Engineer: A methionine sits on a target helix, facing the binder between an aspartate and another methionine. The target is an ABM domain-containing protein from an Alphaproteobacteria bacterium.

Target sequence: MYQVTITNTFPSDSDCDMFIMVLQQQWPNFINRLPEARMDIFRSEKDQNVMQASWTFQSKEQAAEMQAIADHIILPYRKKLMPKVVRFEGEFVATVSESEN

Starting minibinder, 84 residues: QNHVNFSVAQYKPIAKKLLSFLEDEVEESDDDDGKNVLAGIKSFFEKVINDDDDDDDDEDAKAAYLRQLVAFLIQQLDKLLAKK

Computed backbone of the complex, before any changes:
């Protein structure tokens, strides 16, 4: 299991709204190429111009497949909107949950 | 499936910016089909914006129209970007 989180800070709240609309429109047509992958969209509670796309993949290779698709359907909008981007990628290590008896 | 719904006040500036992106891409590509689509969208967009002076308009219907316009603008942008 491999995670990619992409935090975008846009020049305005409206630019952030647009990017969320773009993600919701573009990805449904392509996400079936990424078996069992999941994207969750979060918006910063404090700063309405900040959002995060949180991806969970089966593998690092699937994350690369996602990036190849995104370079065509998402990157042009990021280039036009010019957000500040912070990216995290990592392999799954562990889950922490409540103890069983 | 739950989707985030946006208001008329949110959709309008987004549609304007997407139209500006489309104008830039049509100019760069020199695409005659894109120029015709752009002219039609500009005419429709002016009607929607100027029609805001009417009282008792259904905001939900306006938001639905603007949502469809935004979706169409993204589709047109994708077509031009795919030709590159």
């Amino acid at each position: 299991m491999y995670q990619v989180t992409i935090t975008n800070t846009f020049p305005s709240d409206s630019d952030c709204d647009m990017f969320i609309m773009v993600l919701q429109q573009q990805w449904p047509n392509f996400i079936n190429r990424l078996p069992e992958a999941r994207m969750d969209i979060f918006r910063s509670e404090k700063d309405q111009n900040v959002m995060q796309a949180s991806w969970t993949f089966q593998s690092k290779e699937q994350a690369a497949e996602m990036q190849a698709i995104a370079d065509h359907i998402i990157l042009p909008y990021r280039k036009k909107l010019m957000p500040k981007v912070v990216r995290f990628e990592g392999e799954f290590v562990a889950t922490v949950s409540e103890s069983e008896n | 499936q739950n989707h985030v719904n946006f208001s008329v006040a949110q959709y309008k500036p987004i549609a304007k910016k997407l139209l500006s992106f489309l104008e830039d891409e049509v100019e760069e590509s020199d695409d005659d089909d894109g120029k015709n689509v752009l002219a039609g969208i500009k005419s429709f967009f002016e009607k929607v914006i100027n029609d805001d002076d009417d009282d008792d308009d259904d905001e939900d219907a306006k938001a639905a129209y603007l949502r469809q316009l935004v979706a169409f603008l993204i589709q047109q942008l994708d077509k031009l970007l795919a030709k590159k």

How do they meet?

Analyst: The binder lays its first and third helices across that methionine, target Met18, and its surroundings, including target Met21, Tyr77 and Lys80. Structures and effects on binding all come from prediction, so they are plausible guesses and not measurements. Residues are the binder's unless I mark them as the target's.

Engineer: One variant has arginine in place of Lys17 and leucine in place of Ile74, on the first and third helices respectively. Lys17 forms a salt bridge with target Asp15 and touches target Met18. Ile74 rests against target Val22 and Gln25, its backbone hydrogen-bonded to target Tyr77. What happens?

Analyst: It ranks far lower than the start. Arginine keeps the lysine's contacts, but leucine retains only target Gln25. Isoleucine's branching may fit better, though the substitutions cannot be judged separately.

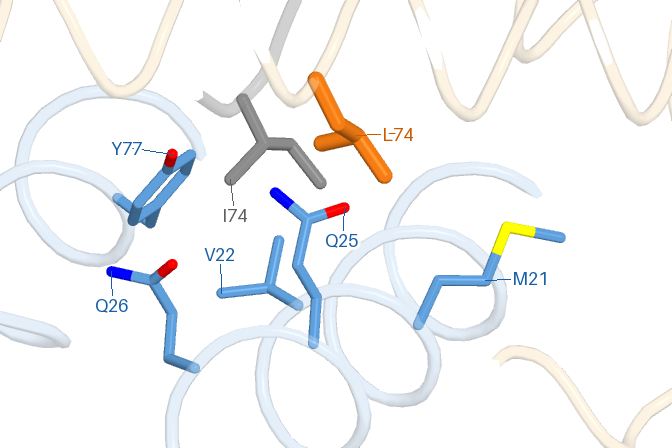
Leucine in place of Ile74 near target Val22, Gln25 and Tyr77, with the old side chain gray, the new one orange and target residues blue. Only one of the repeated predictions is pictured each time, with dashes for its possible hydrogen bonds; a bond that most other predictions lack is treated as absent in the text.

Engineer: What about leucine in place of Glu25, which pairs with target Lys80, and phenylalanine in place of Leu77, which touches target Tyr77?

Analyst: The score is about level, so the start remains the running best. The salt bridge goes, but Asp24 forms one instead, and phenylalanine also reaches target Pro76. The neighboring acid may compensate.

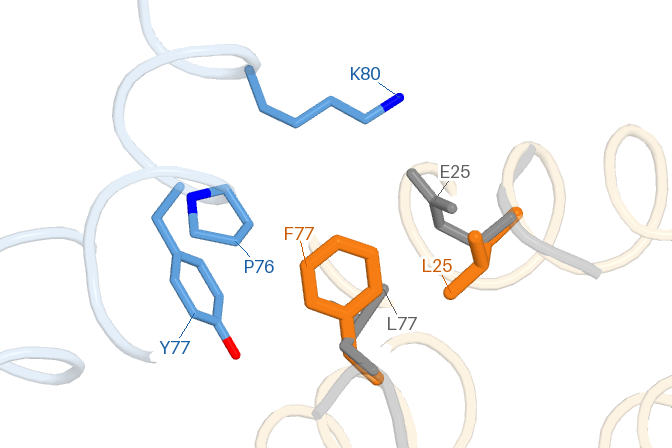
Phenylalanine in place of Leu77 and leucine in place of Glu25, with target Pro76, Tyr77 and Lys80.

Engineer: And arginine in place of Lys17 with proline in place of Glu25, changing the partners of target Asp15 and Lys80?

Analyst: That is far inferior by the score, with no reliable placement of the binder. Proline lacks a backbone amide hydrogen and may disrupt the first helix, although arginine could contribute.

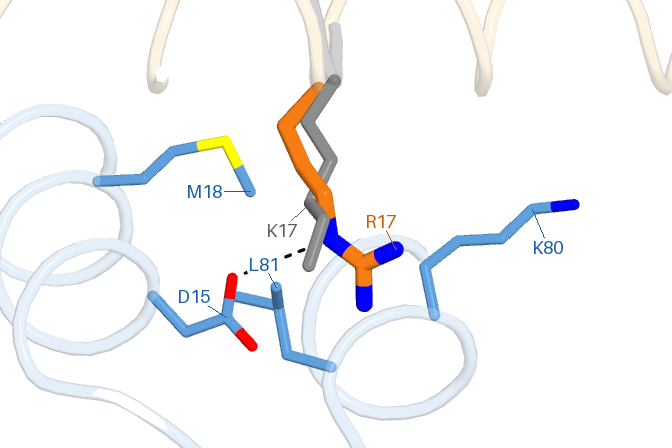
Arginine in place of Lys17, with target Asp15 and Met18.

Engineer: Take isoleucine in place of Tyr11 and glutamine in place of Phe21, both on the first helix. Tyr11 touches target Met21, while Phe21 lies against target Met18, Lys80 and Leu81.

Analyst: This ranks much lower, and the binding arrangement becomes uncertain. Both rings are gone, and polar glutamine probably covers that largely oily patch poorly.

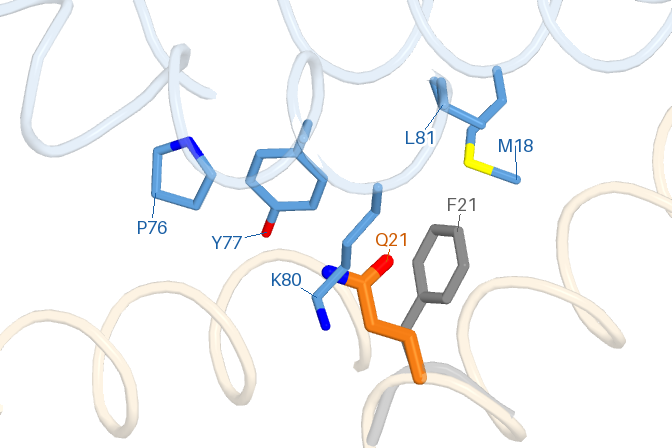
Glutamine in place of Phe21, overlaid on the earlier pose, with target Met18, Lys80 and Leu81.

Engineer: Suppose we have histidine in place of Tyr11, beside target Met21, and serine in place of Ala71, whose backbone bonds to target Gln25 from the third helix?

Analyst: The variant is inferior by the score. Histidine still touches the methionine, serine adds a hydrogen bond to the glutamine, and Phe6 gains target Ile20. Those contacts don't explain the decline.

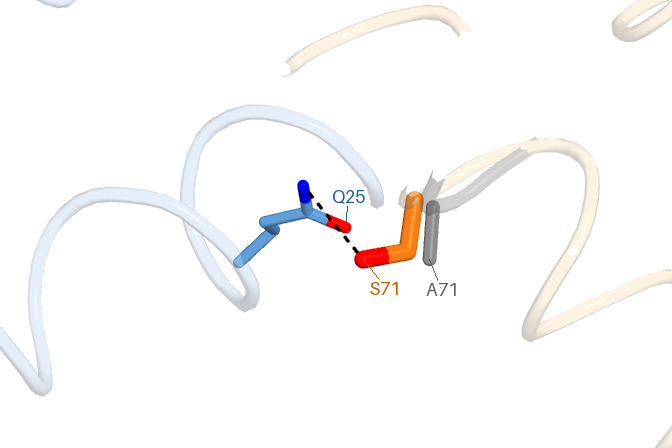
Serine in place of Ala71, with target Gln25.

Engineer: How about tyrosine in place of Lys17, the partner of target Asp15, and tryptophan in place of Leu81, which meets target Pro76 from the third helix?

Analyst: It ranks far lower. Tyrosine trades the salt bridge for a hydrogen bond, and tryptophan adds target Tyr77. Despite some gains elsewhere, Phe21 loses target Leu81 and Ala71 loses its backbone bond. The missing charge or the added bulk could be responsible.

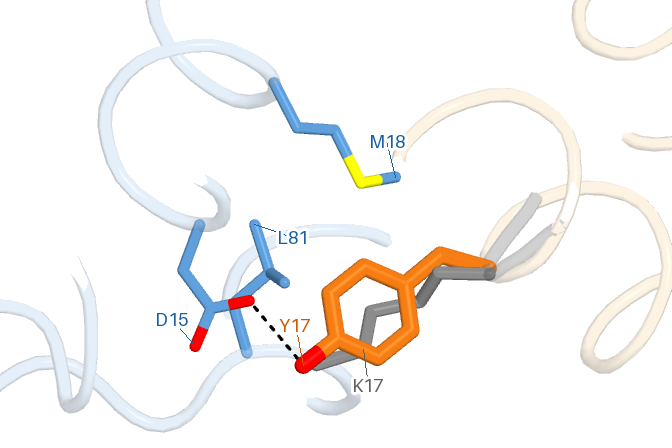
Tyrosine in place of Lys17, with target Asp15 and Met18.

Engineer: Consider tryptophan in place of Tyr11, at target Met21, and methionine in place of Phe21, at target Met18, Lys80 and Leu81.

Analyst: By the score, it is inferior. Tryptophan keeps its contact, but the new methionine touches only target Tyr77 and Lys80. Leu18 also gains target Tyr77, while Phe6 and Ile14 lose target Met21, suggesting that the first helix shifts.

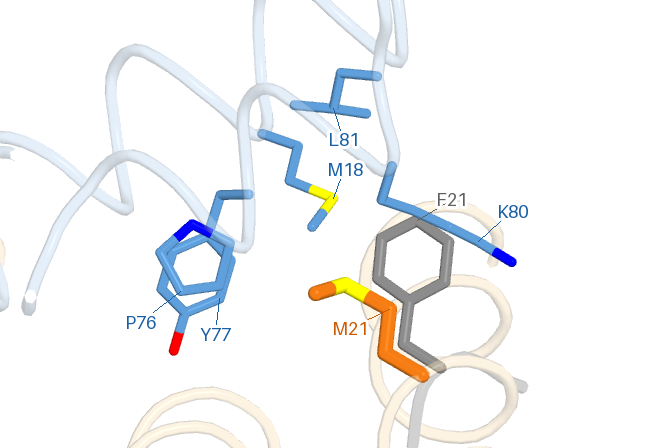
Methionine in place of Phe21, with target Met18, Tyr77, Lys80 and Leu81.

Engineer: Ile14, on the first helix, touches target Asp17, Met18 and Met21, sharing target Met18 with Phe21. What comes of asparagine in place of Ile14 and histidine in place of Phe21?

Analyst: A far lower rank, and no dependable pose. Both substitutions bring polar groups to a methionine-rich surface, probably giving up hydrophobic burial.

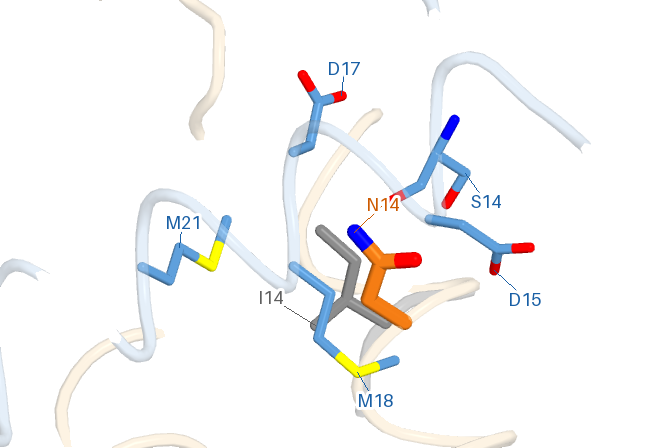
Asparagine in place of Ile14, overlaid on the earlier pose, with target Asp17, Met18 and Met21.

Engineer: And phenylalanine in place of Tyr11, next to target Met21, with histidine in place of Ile74, next to target Val22 and Gln25?

Analyst: Far inferior by the score, again without a trustworthy placement. Phenylalanine removes only a hydroxyl, so I suspect the polar ring at 74, but that is an inference.

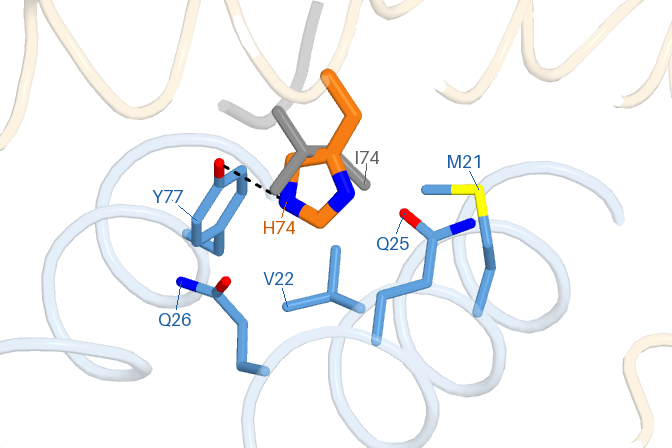
Histidine in place of Ile74, with target Val22, Gln25 and Tyr77.

Engineer: Another has serine in place of Gln1, a loop residue without steady target contact, and asparagine in place of Asp78, which hydrogen-bonds to target Gln26 and Tyr77 from the third helix.

Analyst: It ranks higher and becomes the running best, carrying both substitutions forward. Asparagine keeps those bonds, serine stays uninvolved, and Leu81 gains target Tyr77. A neutral amide may be easier to bury than a charged acid, though neither substitution is isolated.

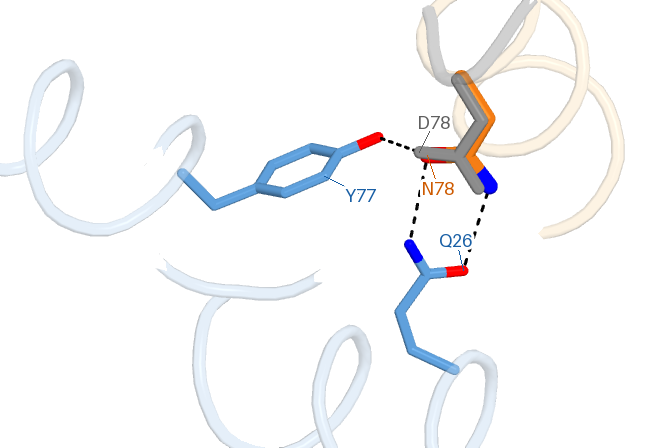
Asparagine in place of Asp78, with target Gln26 and Tyr77.

Engineer: On that design, what about phenylalanine in place of Ile74, by target Val22 and Gln25, and glutamine in place of Leu81, by target Pro76 and Tyr77?

Analyst: It ranks far below the running best. Phenylalanine reaches additional target surface, including Met21, but glutamine loses target Tyr77 and Ala71's backbone bond disappears. The ring may displace the helix, or glutamine may be too polar.

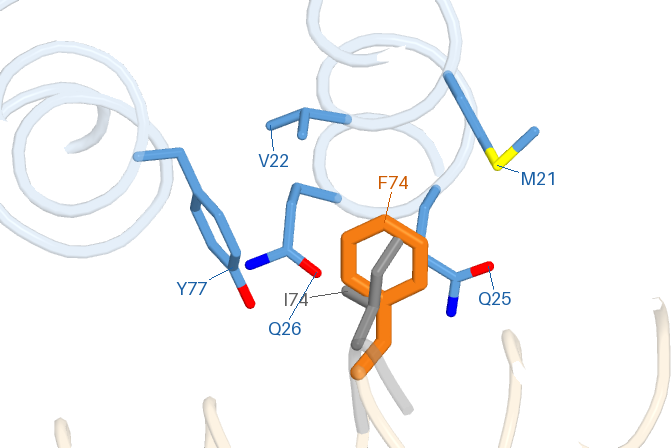
Phenylalanine in place of Ile74, with target Met21, Val22, Gln25 and Tyr77.

Engineer: Then valine in place of Tyr11, against target Met21, and histidine in place of Pro13, which grazes target Ser14 from the first helix?

Analyst: The score marks it as inferior. Valine keeps its contact, histidine bonds to the serine, and Gln10 bonds to target Asp17. However, Val4 and Ala71 lose backbone bonds to target Gln24 and Gln25, respectively, which may outweigh the gains.

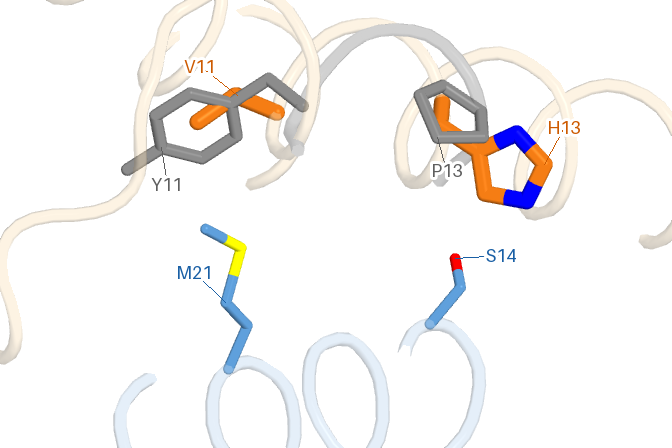
Histidine in place of Pro13 and valine in place of Tyr11, with target Ser14 and Met21.

Engineer: What of isoleucine in place of Val70 and phenylalanine in place of Leu81, both on the third helix? Val70 only brushes target Met21 and Gln25, and Leu81 touches target Pro76 and Tyr77.

Analyst: This is superior by the score, and both substitutions join the running best. Isoleucine settles against target Met21, while phenylalanine keeps the leucine's contacts and adds target Lys80. Both plausibly fill spare room with nonpolar surface, so they share the credit.

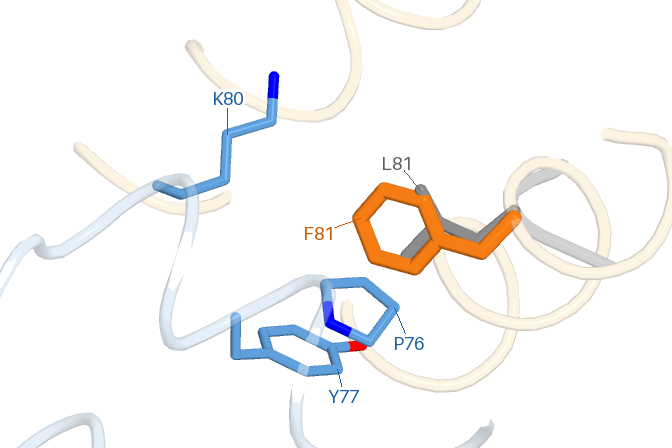
Phenylalanine in place of Leu81, with target Pro76, Tyr77 and Lys80.

Engineer: How does it fare with leucine in place of Ile14, over both target methionines, and histidine in place of Phe21, over target Met18, Lys80 and Leu81?

Analyst: It ranks much lower. Leucine loses target Met21, histidine loses target Leu81, and Ile70 and Ala71 lose their contacts too. Altered shape and added polarity may both loosen the modelled fit.

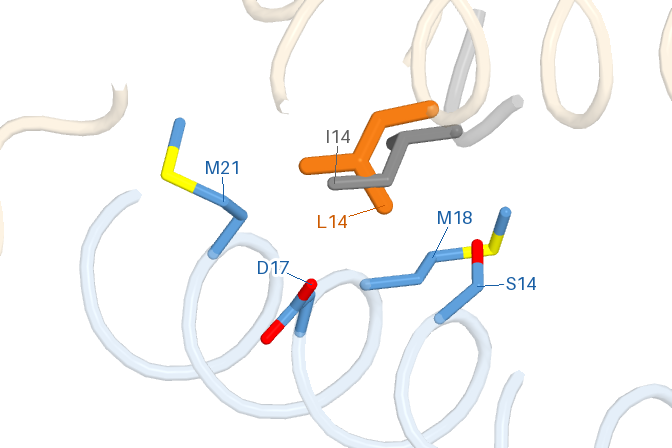
Leucine in place of Ile14, with target Asp17, Met18 and Met21.

Engineer: And leucine in place of His3, a loop residue skimming target Gln24, with lysine in place of Gln68, a third-helix residue without a steady target partner?

Analyst: The rank is essentially unchanged, and neither is kept. Leucine rests on target Gln24 and lysine finds no lasting contact. This edge may contribute little through side-chain packing.

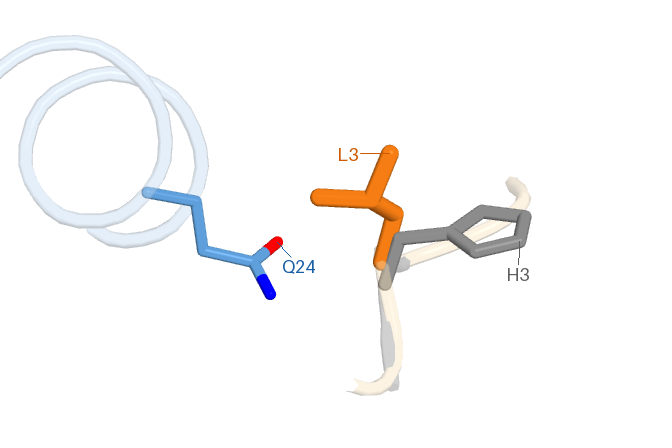
Leucine in place of His3, with target Gln24.

Engineer: What if leucine in place of His3, near target Gln24, comes with glycine in place of Asp55, a loop residue with no regular target contact?

Analyst: It too ties roughly with the running best, which stands. Leucine makes the same contact and glycine stays clear, reinforcing that reading.

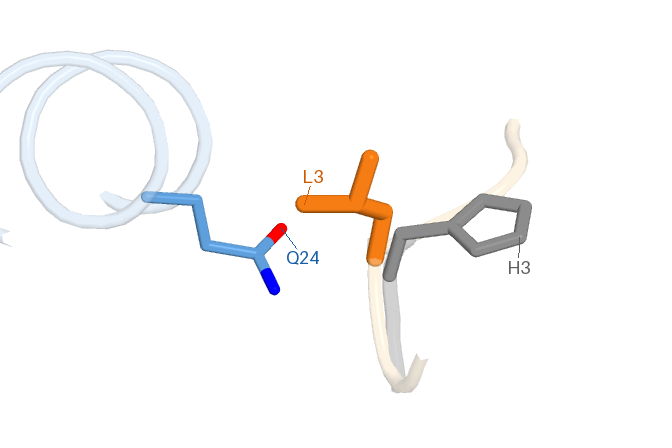
Leucine in place of His3 in this variant, beside target Gln24.

Engineer: Take alanine in place of Val4, whose loop backbone bonds to target Gln24, and tryptophan in place of Phe21, against target Met18, Lys80 and Leu81.

Analyst: They score about the same as the running best and aren't retained. Both preserve the old contacts, with some gains and losses elsewhere. The backbone bond apparently needs no valine, and a larger aromatic ring seems acceptable at 21.

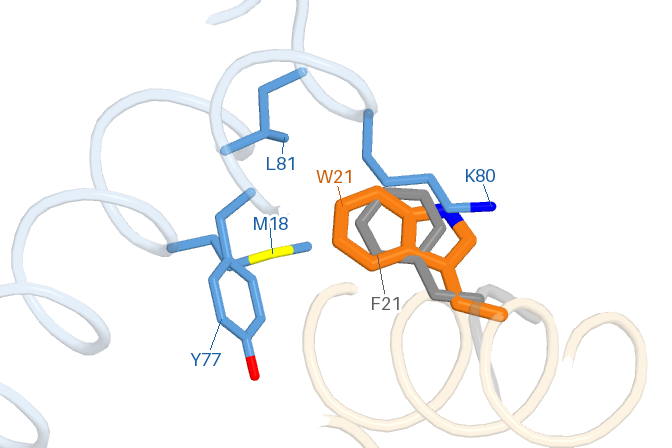
Tryptophan in place of Phe21, with target Met18, Lys80 and Leu81.

Engineer: Which design is best overall?

Analyst: The one with serine in place of Gln1, isoleucine in place of Val70, asparagine in place of Asp78 and phenylalanine in place of Leu81. It ranks far higher than the start, with a confidently predicted interface.

Its sequence: SNHVNFSVAQYKPIAKKLLSFLEDEVEESDDDDGKNVLAGIKSFFEKVINDDDDDDDDEDAKAAYLRQLIAFLIQQLNKLFAKK

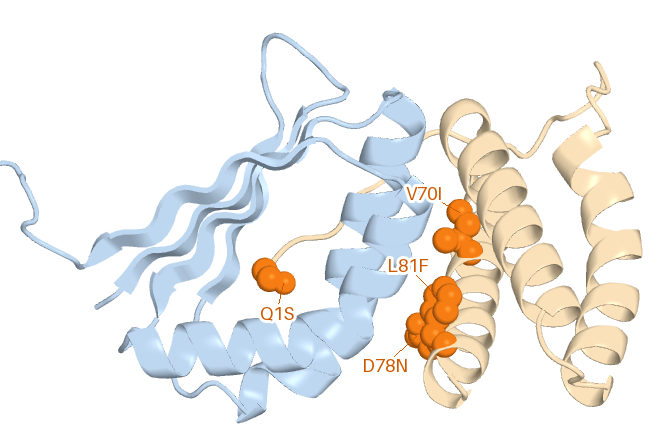
The whole final complex, with the target pale blue, the binder pale orange and side chains differing from the start as orange spheres.

Engineer: So what does this target want from a binder?

Analyst: The predictions favor hydrophobic cover over target Met18 and Met21, supplied by Phe6, Tyr11, Ile14, Leu18 and Ile70, with phenylalanine or tryptophan at 21. They also favor isoleucine at 74 against target Val22, and phenylalanine at 81 against target Pro76, Tyr77 and Lys80. Around these sit Lys17 paired with target Asp15, an acid near target Lys80, Asn78 bonded to target Gln26 and Tyr77, and backbone bonds to target Gln24 and Gln25.

Since substitutions come in pairs, individual preferences remain tentative. The predictions argue against polar side chains at 14, 21, 74 and 81, proline at 25, and replacing Tyr11, Lys17 or Ile74, even with close relatives. They favor extra contacts mainly when the existing packing and backbone bonds survive.